The surface this nanobody covers is mostly helical, with methionines and other hydrophobic side chains lying beside acidic ones, and loops along the edge. It belongs to an HdeA/HdeB family protein from Rhodobacterales. Every structure here is computed, and every verdict on binding is a prediction drawn from the modelled interface, not a measurement.

Target sequence: MLRLAVALILSGTPALADAWGDKKCDLYRAAFDDARAMLGSDGISDSFTDGNARFIASGCTEQIRICPQSAKELELADMLTVMTMSEGMASTFVPFGCL

Starting nanobody: EVQLLESGGGEVQPGGSLRLSCAASGFTLSDYAMSWYRQAPGKQREWVSVILISGSTFYAESVKGRFTISRDNAKNTLYLQMSSLRAEDTAVYYCARVLTGGSEGAGLSWGQGTLVTVKP

A model of the two together, with the target as the first chain:
Amino acid sequence: MLRLAVALILSGTPALADAWGDKKCDLYRAAFDDARAMLGSDGISDSFTDGNARFIASGCTEQIRICPQSAKELELADMLTVMTMSEGMASTFVPFGCL
Amino acid sequence: EVQLLESGGGEVQPGGSLRLSCAASGFTLSDYAMSWYRQAPGKQREWVSVILISGSTFYAESVKGRFTISRDNAKNTLYLQMSSLRAEDTAVYYCARVLTGGSEGAGLSWGQGTLVTVKP
Repeated sequence: MLRLAVALILSGTPALADAWGDKKCDLYRAAFDDARAMLGSDGISDSFTDGNARFIASGCTEQIRICPQSAKELELADMLTVMTMSEGMASTFVPFGCL
Repeated sequence: EVQLLESGGGEVQPGGSLRLSCAASGFTLSDYAMSWYRQAPGKQREWVSVILISGSTFYAESVKGRFTISRDNAKNTLYLQMSSLRAEDTAVYYCARVLTGGSEGAGLSWGQGTLVTVKP
């Protein structure tokens, strides 16, 4: 049992490589859920929601750029930016940007 | 050039009130979400309040019911009305413009800060 668990760890599972980032991503996930509850989802596209879900699923490490396209998407993105700063995260942690 | 200039800080007794102002120049204040942050000595900068482009307002739990964020679009000025002040409200208060979706990515643009001291 213990030797099998150690062998799995030694195989370099992705979860061990980014463990200290997991807390920040948990906080972002909670912020995303809270902001949607506070602002409502009218005017939020599937693309915006799916982009955020993909970012969270990557452990908040995938470098994707989610460009808010509606007034509601901008508000949600603004709220998430503010909420992550409240947790001591850099403002560049959030995945928002337009090319 | 974008500038944010905070004013209205000072010394106040517990239970007192202050109104902070943030004069904005180089951009139209109502086109952006605007926020207040504060930083007590030796602490991390902490979010206080936000007013979204729509005018919707949100507050940190520690200031809810005591602080009111507002804006005067004609004067291009953001305000924070603070009341029922406590010793733990002592901090440098910063006005910030929320930048989301720009070509440089998300971020905040800060003012220089104004000191609020709540004396025992």

Each mutant is built on and compared with the template, the best design so far. Residues are numbered sequentially along each chain, not by an antibody scheme.

## Mutant 1

What does V98M/A106S, in the binder's CDR3 loop, do to the starting design?

Result: It is predicted to be severely damaging. In the template, Val98 rests against target Asp78, Thr81 and Val82, and Ala106 shares a backbone hydrogen bond with target Phe96. The mutant cannot be placed reliably. The longer methionine may crowd the helix, but neither change is isolated.

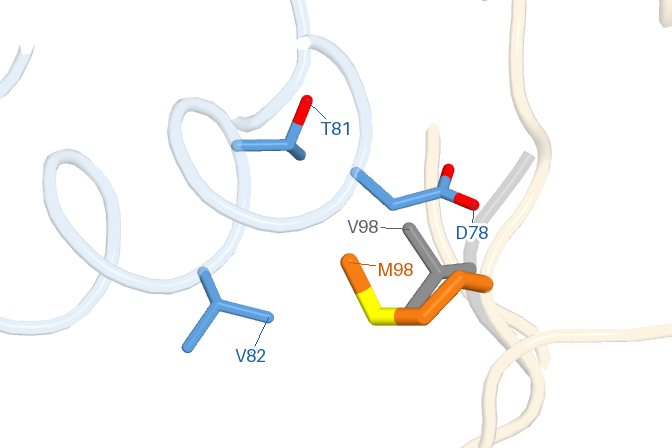
V98M beside target Asp78, Thr81 and Val82, with the old side chain gray, the new one orange and target residues blue. Each close-up shows one of several predicted models, with close polar atoms joined by dashes; the text follows the consensus of the predictions, so the two can differ.

## Mutant 2

How does G101D/A106G, also in CDR3, fare?

Result: The pair is tolerated, and the template stays. Asp101, like the glycine, only grazes the target's C-terminal loop. Position 106 trades its backbone hydrogen bond to target Phe96 for one to Ser91, while binder Gly102 loses its bond to target Cys98.

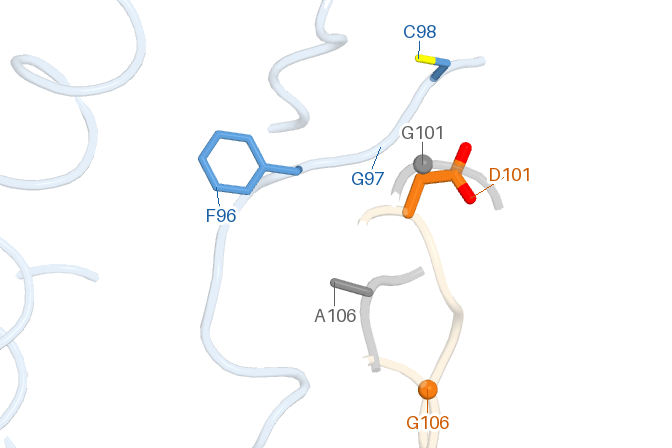
G101D/A106G near target Phe96, Gly97 and Cys98, with the old binder laid onto the new pose.

## Mutant 3

What follows from A33Y/T100N, spanning CDR1 and CDR3?

Result: The calculation strongly disfavors it. Binder Ala33 originally touches target Asp78, and Thr100 hydrogen-bonds to target Asp78 and Thr81. No dependable binding mode emerges afterwards, perhaps because tyrosine needs far more room than alanine.

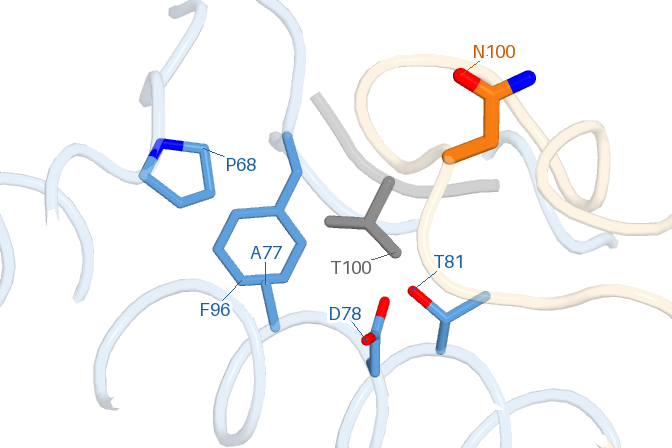
T100N laid onto the earlier pose, near target Ala77, Asp78 and Thr81.

## Mutant 4

Where does I53L/F58L, in CDR2, rank?

Result: It ranks lower. Leu53 settles against target Leu74, but Leu58 reaches only target Met79, whereas phenylalanine also covers Met38 and Leu39. Binder Val50 loses its contacts too, so thinner hydrophobic coverage is a plausible cause.

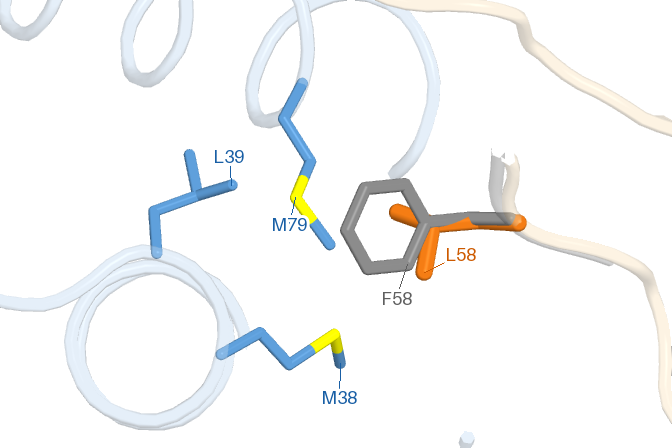
F58L beside target Met38, Leu39 and Met79.

## Mutant 5

What does A33V do by itself in CDR1?

Result: Predicted affinity falls. Valine still touches target Asp78, but the binder shifts and its Ser54 loses a backbone hydrogen bond to target Glu75. Extra nonpolar bulk probably suits the charged aspartate poorly.

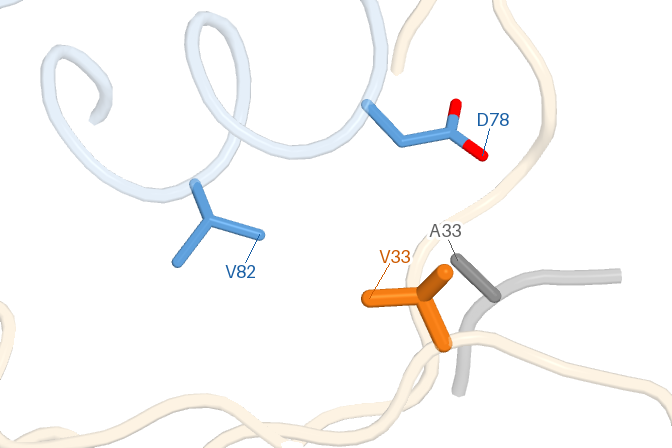
A33V beside target Asp78 and Val82.

## Mutant 6

How does CDR2 respond to L52F/F58Y?

Result: The modelled interface improves, making this the new template. Phe52 keeps leucine's contacts with target Leu39 and Glu75 and adds Asp78 and Met79. Tyr58 covers the same residues as its predecessor. The broad ring at 52 may explain the gain, though neither change is tested alone.

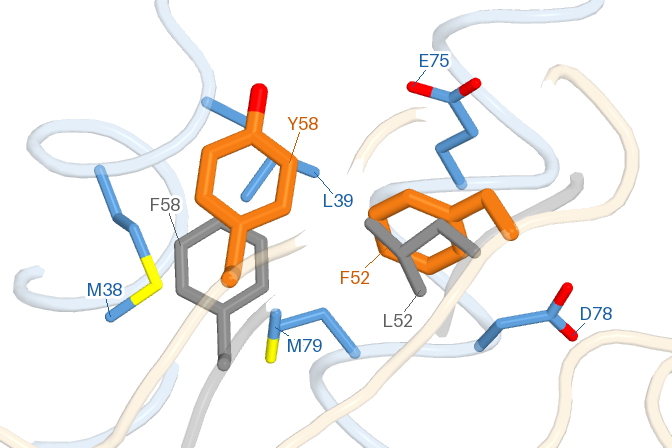
L52F/F58Y against target Met38, Leu39, Glu75, Asp78 and Met79.

## Mutant 7

What happens with T100Q in CDR3?

Result: Predicted affinity falls sharply. Threonine hydrogen-bonds to target Asp78 and Thr81 while touching Ala77 and Phe96. Glutamine merely leans on Asp78, suggesting that its longer side chain misplaces the polar group in this template.

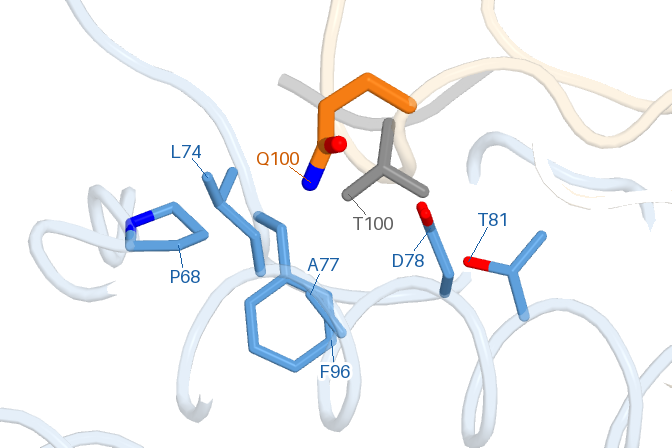
T100Q among target Ala77, Asp78, Thr81 and Phe96.

## Mutant 8

What does A33T bring to CDR1?

Result: It is predicted to be advantageous and joins the template. Thr33 keeps the contact with target Asp78 and adds a hydrogen bond to it. Threonine resembles valine in shape, so its hydroxyl is the likely asset.

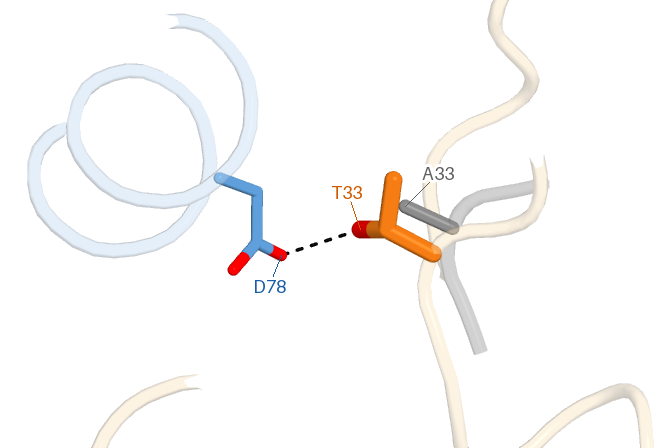
A33T beside target Asp78.

## Mutant 9

How does T100Q fare with Thr33 in the binder?

Result: This time it is tolerated, though not adopted. Here Thr100 touches target Leu74 and hydrogen-bonds only to Asp78, a bond that glutamine preserves. There may be less to lose, or Thr33 may now share the work of holding the aspartate.

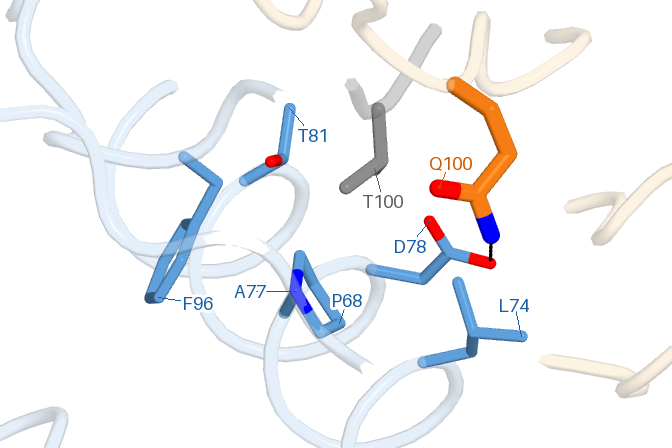
T100Q near target Leu74, Asp78 and Thr81.

## Mutant 10

What if both threonines become nonpolar, in T33V/T100I?

Result: The modelled interface deteriorates badly. Ile100 lies against target Asp78 and Thr81, and Val33 hardly reaches the helix. Both hydrogen bonds to Asp78 vanish, probably leaving its charge covered without a partner.

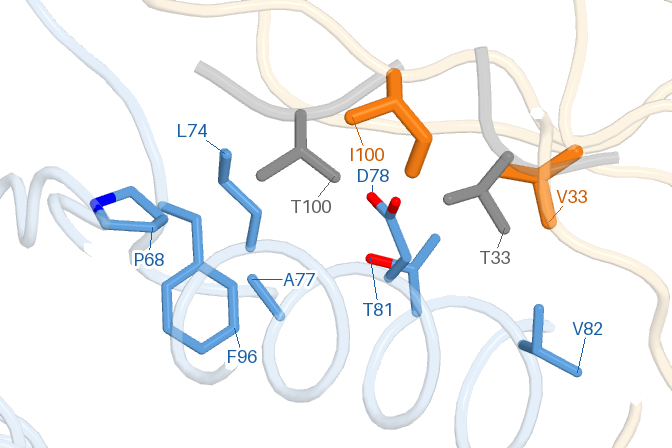
T33V/T100I around target Asp78, Thr81 and Val82.

## Mutant 11

And what of T33V alone?

Result: The calculation disfavors it. Valine touches target Asp78 but cannot hydrogen-bond to it, and binder Ser54 loses its bond to target Glu75. Because this swaps a hydroxyl for a methyl, it supports a polar role for position 33.

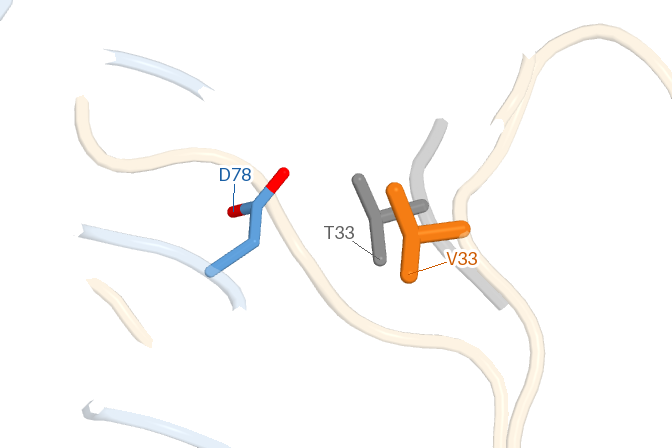
T33V beside target Asp78.

## Mutant 12

What do aromatic rings in CDR1 and CDR3, T33Y/G101W, produce?

Result: The mutant ranks far lower. Thr33, a partner of target Asp78, and Gly101, which skims the target's C-terminal loop, both become bulky, and no trustworthy complex emerges. Mutant 3 also carries Tyr33, making it a suspect without clearing tryptophan.

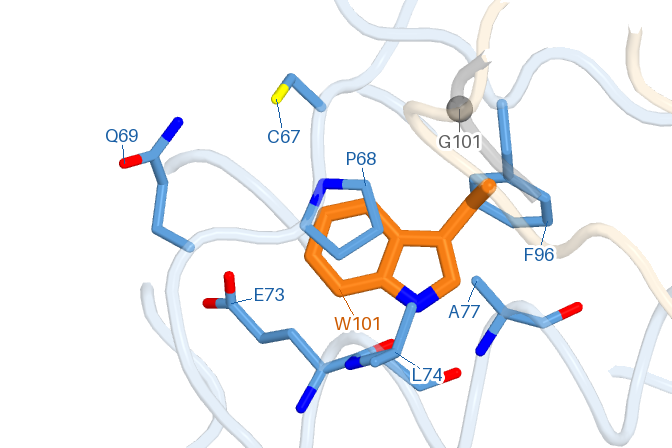
G101W laid onto the earlier pose, near target Pro68, Leu74 and Phe96.

## Mutant 13

How does CDR3 take G102W/A106S?

Result: Predicted affinity holds about steady, and the template remains. Trp102, like the glycine, only brushes the target. Ser106 gives up the backbone bond to target Phe96, while binder Thr100 gains contact with that residue, possibly compensating.

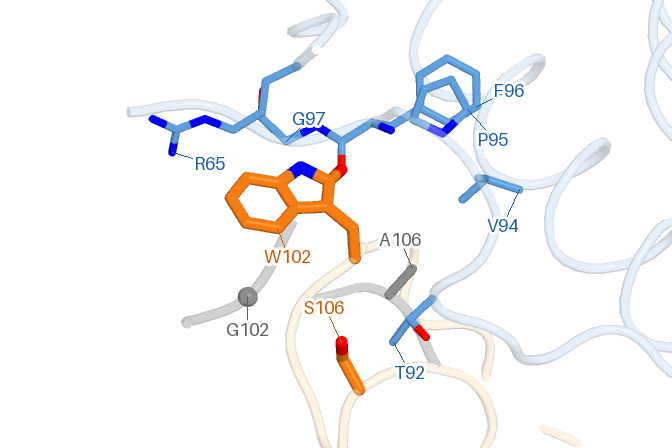
G102W/A106S near target Thr92 and Phe96, with the old binder laid onto the new pose.

## Mutant 14

What about G107A/L108D, late in CDR3?

Result: Both are tolerated together, but are not kept. Gly107's faint contacts disappear, as does Leu108's contact with target Met85. These positions seem peripheral, although new contacts by binder Phe52 and Thr100 could mask a cost.

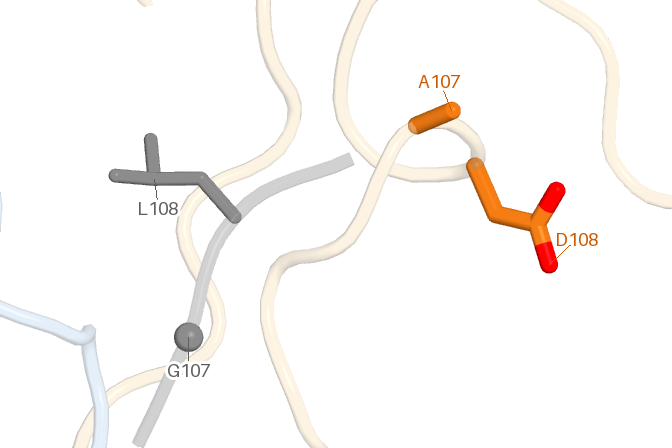
G107A/L108D with the old binder laid onto the new pose and no target residue close enough to draw.

## Mutant 15

Where does L29F/I53P, in CDR1 and CDR2, land?

Result: It ranks about level with the template, which stays. Neither residue at 29 engages the target, and proline at 53 removes only a glancing contact with target Leu74.

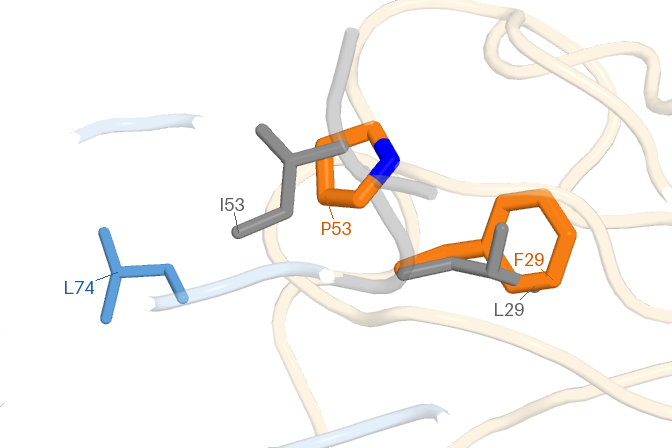
L29F/I53P with target Leu74.

## Mutant 16

What comes of Y58M/G101L, in CDR2 and CDR3?

Result: The calculation favors it, and it becomes the template. Where glycine hardly made contact, Leu101 nestles among target Pro68, Leu74, Phe96, Gly97 and Cys98. Flexible Met58 retains target Met38 and Leu39 and adds Met79. Both extend hydrophobic contact, so either may contribute.

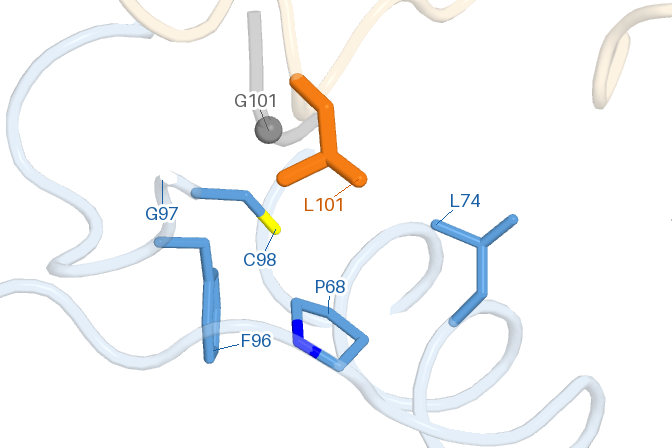
G101L among target Pro68, Leu74, Phe96, Gly97 and Cys98.

## Mutant 17

What is the effect of L101Y/A106S in CDR3?

Result: It is predicted to be highly damaging. Tyr101 keeps most of leucine's contacts but loses target Cys98, and Ser106 loses alanine's close contact and backbone hydrogen bond with target Ser91. These losses do not clearly account for so large a drop.

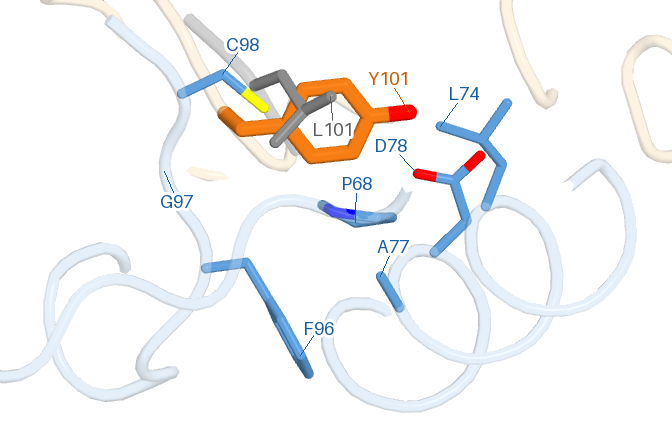
L101Y near target Pro68, Leu74, Phe96 and Cys98.

## What this target wants

The best design is mutant 16, carrying A33T/L52F/F58M/G101L relative to the start. It ranks far higher than the starting nanobody, and its interface is confidently predicted.

Final sequence: EVQLLESGGGEVQPGGSLRLSCAASGFTLSDYTMSWYRQAPGKQREWVSVIFISGSTMYAESVKGRFTISRDNAKNTLYLQMSSLRAEDTAVYYCARVLTLGSEGAGLSWGQGTLVTVKP

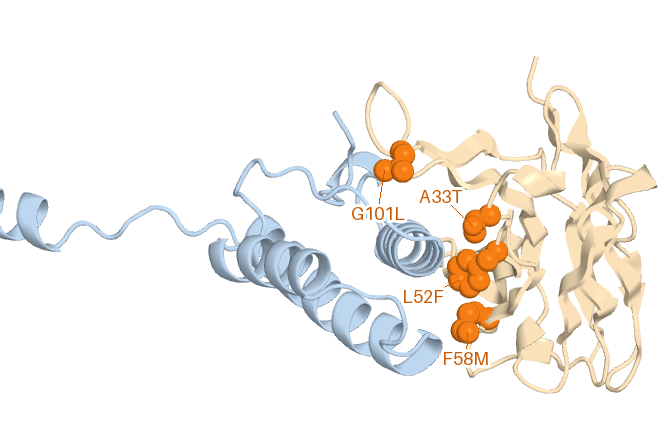
The whole final complex, with the target pale blue, the binder pale orange and side chains that differ from the start as orange spheres.

The predictions favor small hydrogen-bond donors around target Asp78, supplied by binder Thr33 and Thr100, with hydrophobic side chains on either side. Binder Phe52 and Met58 together cover target Met38, Leu39 and Met79, while Leu101 occupies the patch around target Pro68, Leu74 and Phe96. Among unchanged binder residues, Tyr37, Trp47, Val50 and Val98 surround target Val82, and Ser54 hydrogen-bonds to target Glu75.

The calculation disfavors valine at binder position 33, and replacing Thr100 is at best neutral. Tyr33, Leu58, Met98 and large aromatics at 101 also look risky, though each appears only alongside another change. The paired changes at binder positions 29, 102, 107 and 108 are tolerated but bring no predicted gain.